A binder to this site on the MADS-box domain-containing protein from Pleosporales had to meet two kinds of chemistry side by side. A helix and a neighbouring strand presented nonpolar side chains, while the end of that helix and the nearby loops carried acidic groups, which are costly to remove from water without a polar partner. All structures, and all judgments of whether a swap strengthened, weakened or preserved binding, were computed rather than measured.

Target sequence: MTPTSRQALPHTRSRRAANNNFQKLTKTLHQKLTKLCLEYDTQVYFLAYRNGRFSGFVSANEAGQPWLPPGQETLVGLTHY

Starting nanobody (VHH): EVQLVESGGGLVQPGGSLRLSCVGSGRIFRRNIMGWYRQAPGQEPEFLARIGIKGYTRYADSVKGRFTISRDLAKSTVYLQMDYLKPEDTAVYYCNALNNVRGESAWGQGTQVTVSS

Structure prediction before any mutation:
Amino acid sequence: MTPTSRQALPHTRSRRAANNNFQKLTKTLHQKLTKLCLEYDTQVYFLAYRNGRFSGFVSANEAGQPWLPPGQETLVGLTHY
Amino acid sequence: EVQLVESGGGLVQPGGSLRLSCVGSGRIFRRNIMGWYRQAPGQEPEFLARIGIKGYTRYADSVKGRFTISRDLAKSTVYLQMDYLKPEDTAVYYCNALNNVRGESAWGQGTQVTVSS
Repeated sequence: MTPTSRQALPHTRSRRAANNNFQKLTKTLHQKLTKLCLEYDTQVYFLAYRNGRFSGFVSANEAGQPWLPPGQETLVGLTHY
Repeated sequence: EVQLVESGGGLVQPGGSLRLSCVGSGRIFRRNIMGWYRQAPGQEPEFLARIGIKGYTRYADSVKGRFTISRDLAKSTVYLQMDYLKPEDTAVYYCNALNNVRGESAWGQGTQVTVSS
């Protein structure tokens, strides 16, 4: 039995690589959401939940305050096709 | 330091037209949604029109069909063409630059428009 064997290094590197890929994708998504907001005068409320944590991106309204999405009944009617 | 300067306001008869101009920097136009607002005495500011950095436009229902926002990027200028003016359009008109990601805005000094019979 060695302290640096299979239970530590291979698993840790695989988890680290997956977390790095998630962070890169999230950064790219935020850049695209920023372009959507500024280039197309779009309000965005984006919320993600992963591993017990919320993250997201919220644009500002014309008063400089966080934009508030409509109520849940309106949101349930949306599709993502 | 003044970043946005409006001009073109004045006195006009009902049914007349005016074109407002707002000069800023190219940096402002590349980084902000440009817009026009107005405020009459004792009233809250009213949104009129916006144009995004790619040229997408949006109008308030109250002015749709009568007002047109446009821009000339080479001159770093945004315009508000106002047609079929009514006495109710009397107000100070403001140019605005909004970054709707950072929540930052800048305002011009305003230009008076008076529509009087």

Residues were numbered sequentially along each chain, not by an antibody scheme. In the starting model, the binder's CDR2 lay along target residues Leu38 to Asp41, and its CDR3 reached from the target's helix to the loop bearing Glu62. Binder Ile33 in CDR1 touched target Asp41, and binder Tyr37 in the framework touched target Glu62. Each variant was made from and compared with the working design, initially the starting nanobody.

## V101R

V101R probably impaired binding and was not kept. In the binder's CDR3, Val101 had nestled against target Thr34, Cys37, Leu38 and Phe57, a largely nonpolar patch. The arginine variant could not be placed reliably on the target, but a long, charged side chain presumably suited that patch poorly.

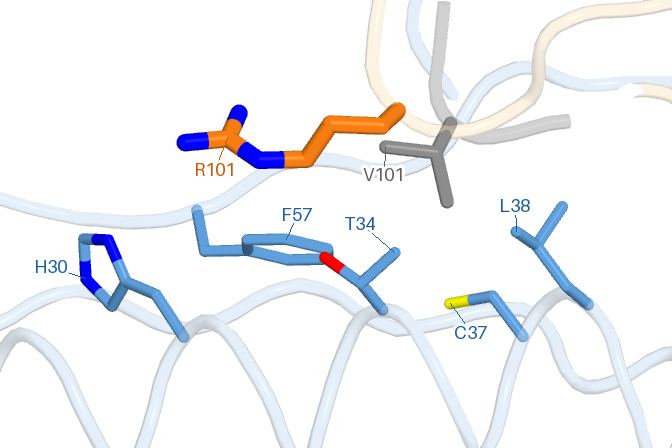
V101R is shown with the old side chain in gray, the new one in orange, and target His30, Thr34, Cys37, Leu38 and Phe57 in blue. Throughout, dashed lines are the polar contacts of just the one model drawn; only those that persist from model to model count as bonds in the text.

## V101S

The V101S variant was predicted to be a far worse binder than the working design. No dependable binding geometry emerged for it. Serine is small and polar, and likely could not replace the nonpolar contact that valine's methyl groups made around target Leu38 and Phe57. Val101 stayed.

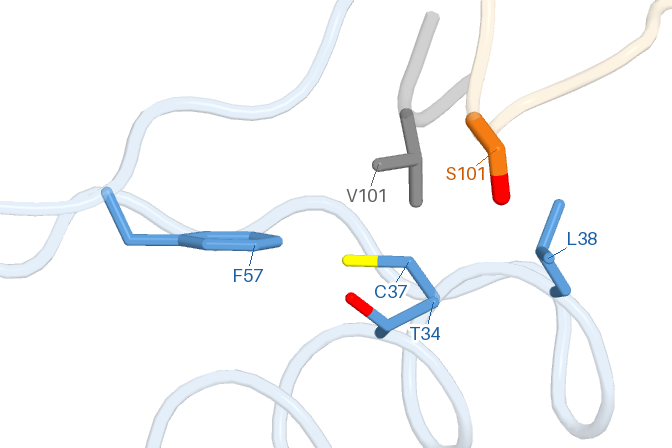
V101S is overlaid on the earlier design's pose, with target Thr34, Cys37, Leu38 and Phe57.

## K54Y

K54Y made for a worse binder in the predictions and was dropped. Lys54, in the binder's CDR2, had rested against target Glu39 without forming a salt bridge. The variant's position on the target was uncertain, though a bulky, rigid ring may have been harder to accommodate there than a flexible chain.

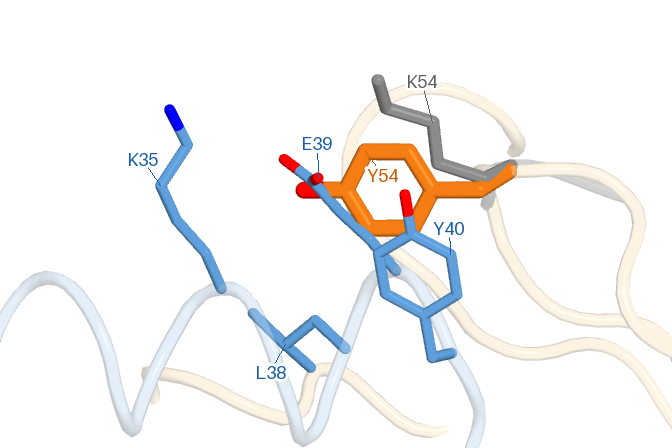
K54Y is superimposed on the earlier design's pose, beside target Lys35, Leu38, Glu39 and Tyr40.

## N100Y

With N100Y, the binder's predicted hold on the target loosened sharply. Asn100 in CDR3 had touched target Cys37 and hydrogen-bonded to the backbone of Cys37 and Thr42, while its own backbone bonded to that of target Ala60. The variant gave no trustworthy complex. Tyrosine probably could not reproduce the short reach and bonding geometry of the amide, and Asn100 was retained.

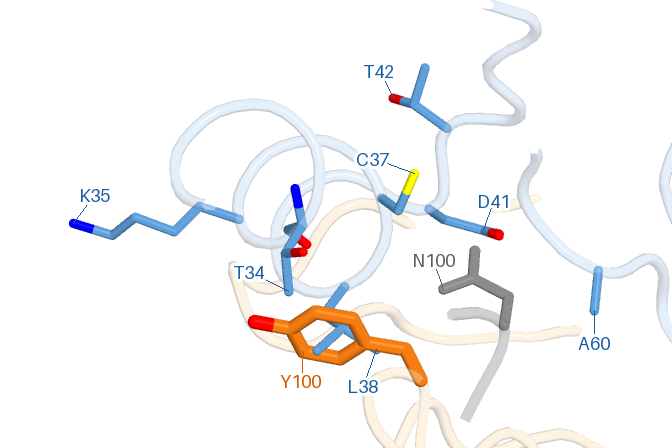
N100Y is laid onto the earlier design's pose, near target Cys37, Leu38, Asp41, Thr42 and Ala60.

## R50Q

R50Q was predicted to impair binding severely and was discarded. Arg50, in the binder's CDR2, had lain against target Asp41 and formed a salt bridge with it. The new contacts could not be established, but glutamine is shorter and neutral, so loss of the charge pairing was a plausible cause.

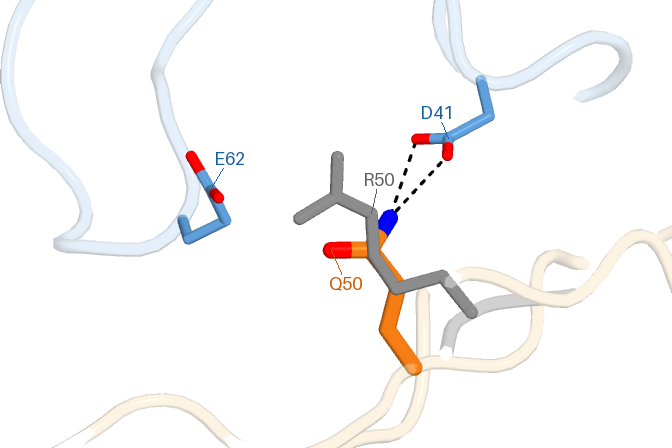
R50Q is shown with target Asp41 and Glu62.

## I53M

The I53M variant was modelled as about as good a binder as the working design. Ile53 in CDR2 had leaned on target Leu38 and Glu39. Methionine preserved those contacts, and its backbone added a hydrogen bond to the backbone of Leu38. The position seemed to tolerate another nonpolar side chain, although the contacts did not explain why the added bond brought no clear gain. The swap was not carried forward.

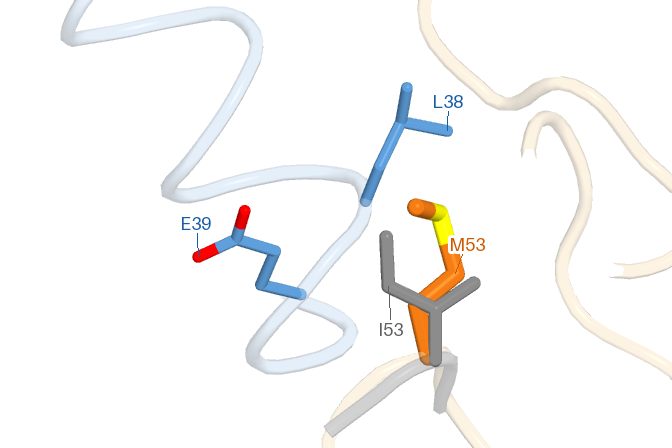
I53M appears beside target Leu38 and Glu39.

## K54D

K54D made for a much worse predicted binder and was rejected. Binder Lys54 had touched target Glu39, whereas the aspartate variant had no well-defined placement. A carboxylate so near the acidic end of the target's helix would probably have been repelled.

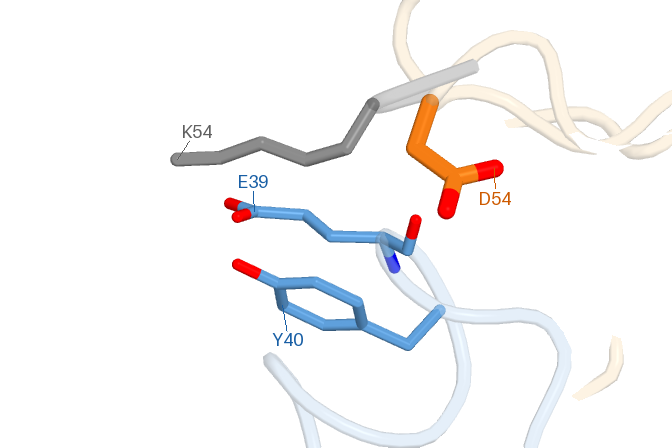
K54D is shown with target Glu39 and Tyr40.

## G52L

With G52L, the computed hold on the target weakened greatly. Gly52, in the binder's CDR2, had only grazed target Leu38 and Glu39, and the leucine variant could not be positioned with any certainty. Glycine permits close approach and unusual backbone angles, so a branched side chain may have crowded the interface or distorted the loop. Gly52 remained.

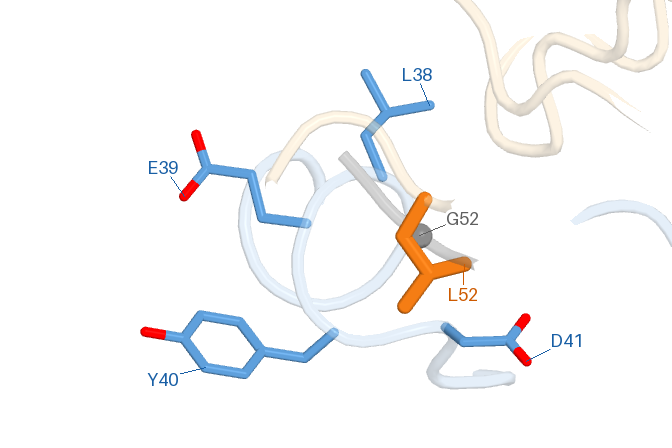
G52L is drawn with target Leu38, Glu39, Tyr40 and Asp41.

## G52Y

G52Y probably weakened binding by a large margin and was set aside. In place of glycine's glancing contact with target Leu38 and Glu39, no reliable arrangement was found. As with leucine, the result suggested that this part of CDR2 had little tolerance for bulk.

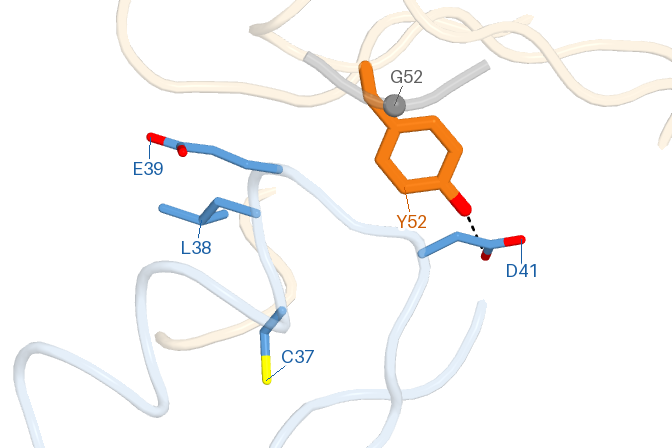
G52Y is shown with target Cys37, Leu38, Glu39 and Asp41.

## L98F

The L98F variant was predicted to bind better than the working design and replaced it. In the binder's CDR3, Leu98 had touched only target Glu62, whereas Phe98 lay along Ala60, Asn61 and Glu62. The broad, flat ring probably covered this target loop more fully. The gain came despite the loss of a salt bridge between binder Arg58 and target Asp41.

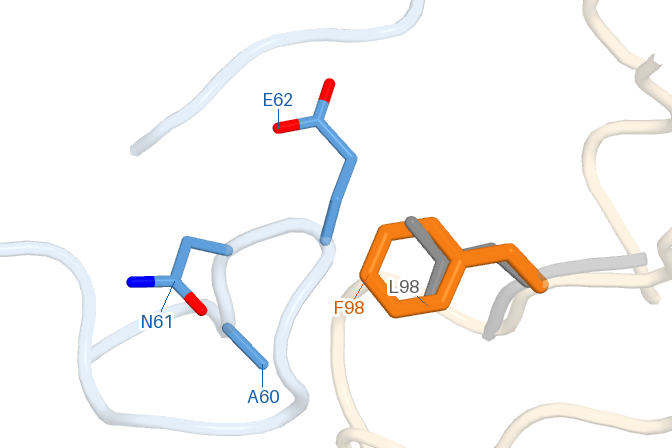
L98F appears with target Ala60, Asn61 and Glu62.

## I53L

I53L made for a better predicted binder and was carried forward with L98F. Leu53 kept isoleucine's contacts with target Leu38 and Glu39 and added a backbone-to-backbone hydrogen bond with Leu38. Elsewhere, binder Ile33 gained contact with target Leu38 and binder Arg58 recovered its salt bridge to target Asp41, while binder Phe98 lost touch with target Ala60.

Methionine had made the same backbone bond without a clear benefit, so that bond alone was an unlikely explanation. Leucine's shape, branched one carbon farther out than isoleucine's, may have let the neighbouring residues settle better.

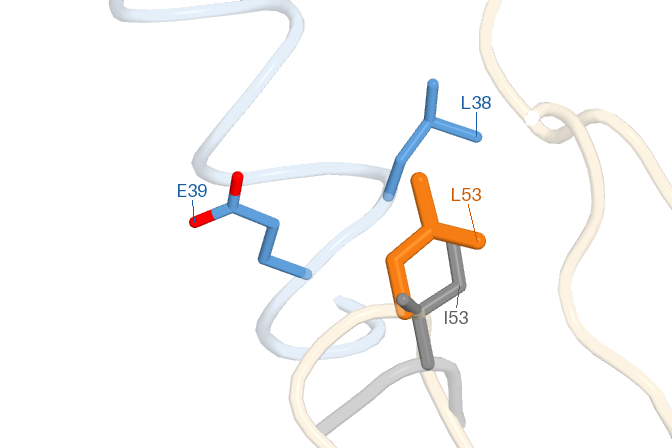
I53L is shown beside target Leu38 and Glu39.

## K54Y with Leu53 and Phe98

With K54Y in this newer background, the predicted hold on the target loosened, and the swap was not kept. Binder Tyr54 rested against target Glu39 just as lysine had, so the contacts did not account for the decline. The larger ring found no additional partner.

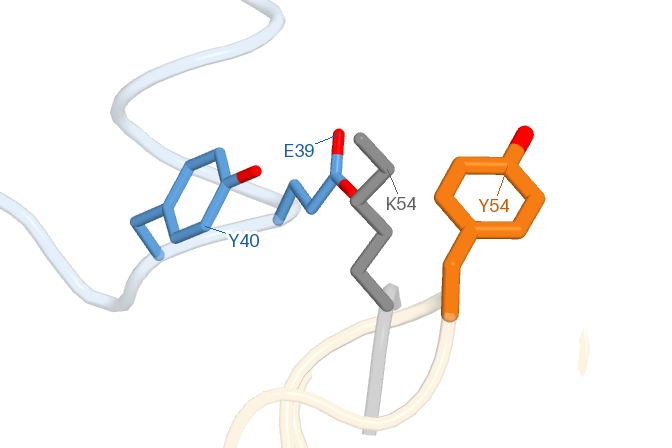
K54Y is drawn with target Glu39 and Tyr40.

## N100E

N100E was expected to impair binding greatly and was discarded. Binder Asn100 had hydrogen-bonded to the target's backbone at Cys37 and Thr42, but the glutamate variant yielded no credible binding mode. Glutamate is longer and negatively charged, and its carboxylate cannot donate hydrogen bonds. Together with N100Y, this pointed to a need for asparagine's particular size and bonding pattern.

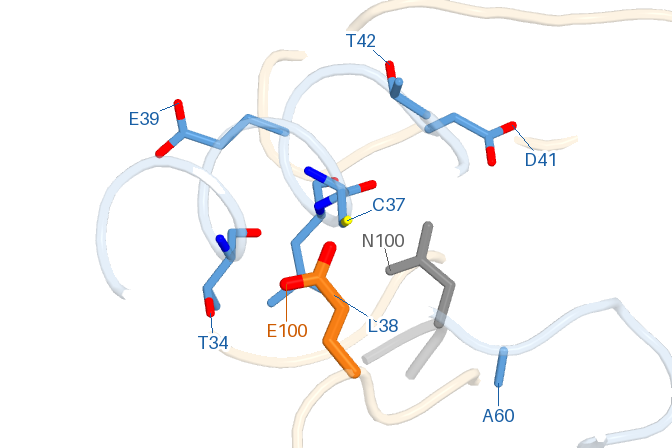
N100E is overlaid on the earlier design's pose, near target Cys37, Glu39, Asp41, Thr42 and Ala60.

## K54S

The K54S variant was computed to be a better binder than the working design, and the swap joined I53L and L98F. Where lysine had simply leaned on target Glu39, Ser54 hydrogen-bonded to that residue's backbone through both its hydroxyl and its own backbone. It also touched target Tyr40 while staying against Glu39. A small, neutral side chain probably allowed a closer approach, without tyrosine's bulk or aspartate's negative charge.

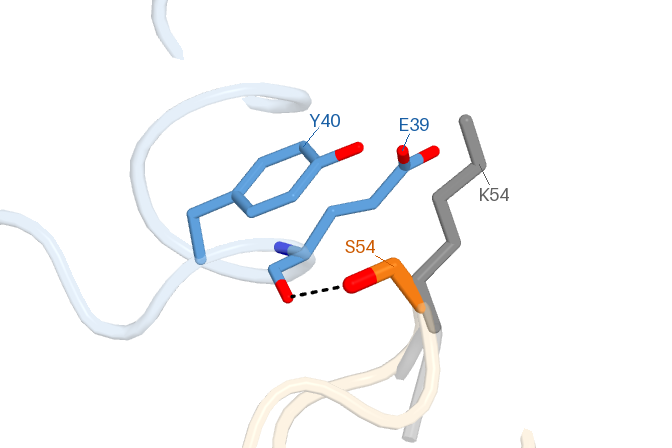
K54S is shown with target Glu39 and Tyr40.

## G52Y with Leu53, Ser54 and Phe98

G52Y made for a far worse predicted binder in this background and was rejected. Whereas glycine had merely brushed target Leu38 and Glu39, Tyr52 pressed against both and against target Asp41, with which it formed a hydrogen bond. Binder Arg50 gained contact with target Glu62 but lost its salt bridge to Asp41. Binder Ile33 also parted from Asp41, and binder Tyr56 from target Tyr40. The ring apparently won its contacts by displacing more valuable ones.

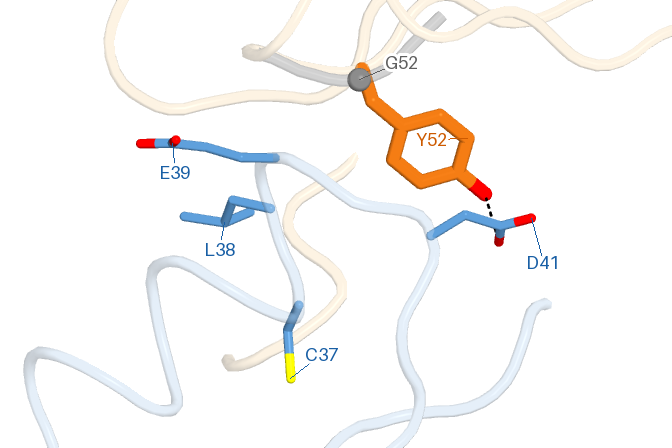
G52Y appears with target Cys37, Leu38, Glu39 and Asp41.

## V101D

With V101D, the modelled hold on the target became far looser, and Val101 was kept. The variant had no dependable placement. Aspartate would have brought a charge to the patch that valine covered, target Thr34, Cys37, Leu38 and Phe57, probably shedding water with no opposite charge to compensate.

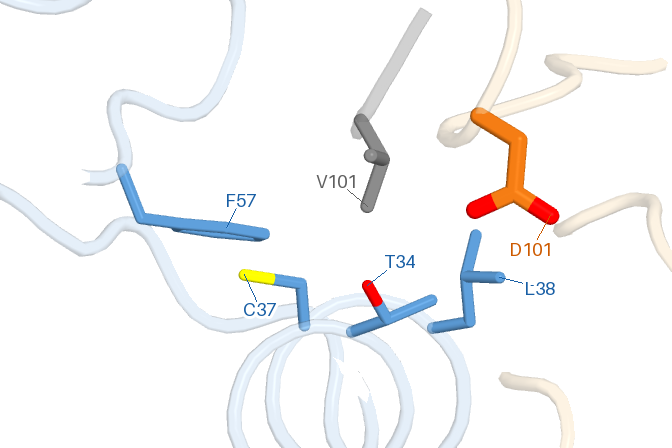
V101D is superimposed on the earlier design's pose, with target Thr34, Cys37, Leu38 and Phe57.

## The resulting design

The best design overall carried I53L, K54S and L98F. It was predicted to bind far better than the starting nanobody, and its interface was modelled with confidence.

Final sequence: EVQLVESGGGLVQPGGSLRLSCVGSGRIFRRNIMGWYRQAPGQEPEFLARIGLSGYTRYADSVKGRFTISRDLAKSTVYLQMDYLKPEDTAVYYCNAFNNVRGESAWGQGTQVTVSS

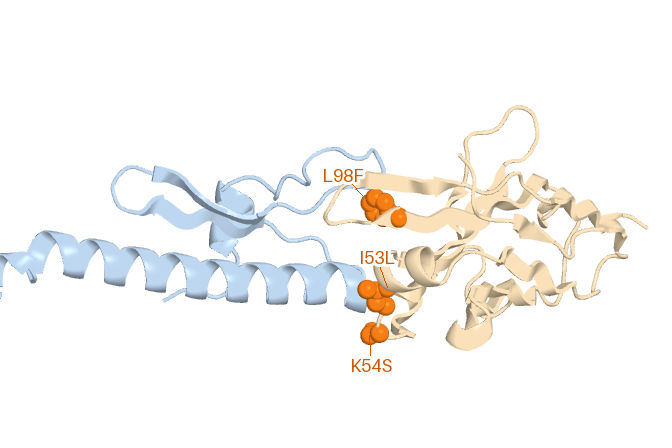
The whole final complex is shown with the target in pale blue, the binder in pale orange, and the side chains that differ from the start as orange spheres.

## What the predictions favored

In the binder's CDR3, the predictions favored a compact nonpolar side chain, Val101, on the patch around target Leu38 and Phe57, where charged or small polar replacements fared worse. Beside it, they favored Asn100 for hydrogen bonds to the target's backbone, and an aromatic Phe98 against target Asn61 and Glu62.

In CDR2, they favored positive charge where it formed salt bridges. In the final model, binder Arg50 paired with target Asp41 and Glu62. Binder Arg58 also paired with Asp41, and binder Ile33 and Tyr56 lay against the same region, although these three were never varied. Along the end of the target's helix, the preferred binder residues were glycine at 52, nonpolar leucine at 53 and a small, neutral hydrogen-bonding serine at 54.

The changes to avoid in the binder, on these predictions, were bulk at 52, an aromatic ring or an acid at 54 or 100, polarity or charge at 101, and loss of the positive charge at 50. Added contacts were not enough in themselves, least of all when they came at the expense of those around target Asp41.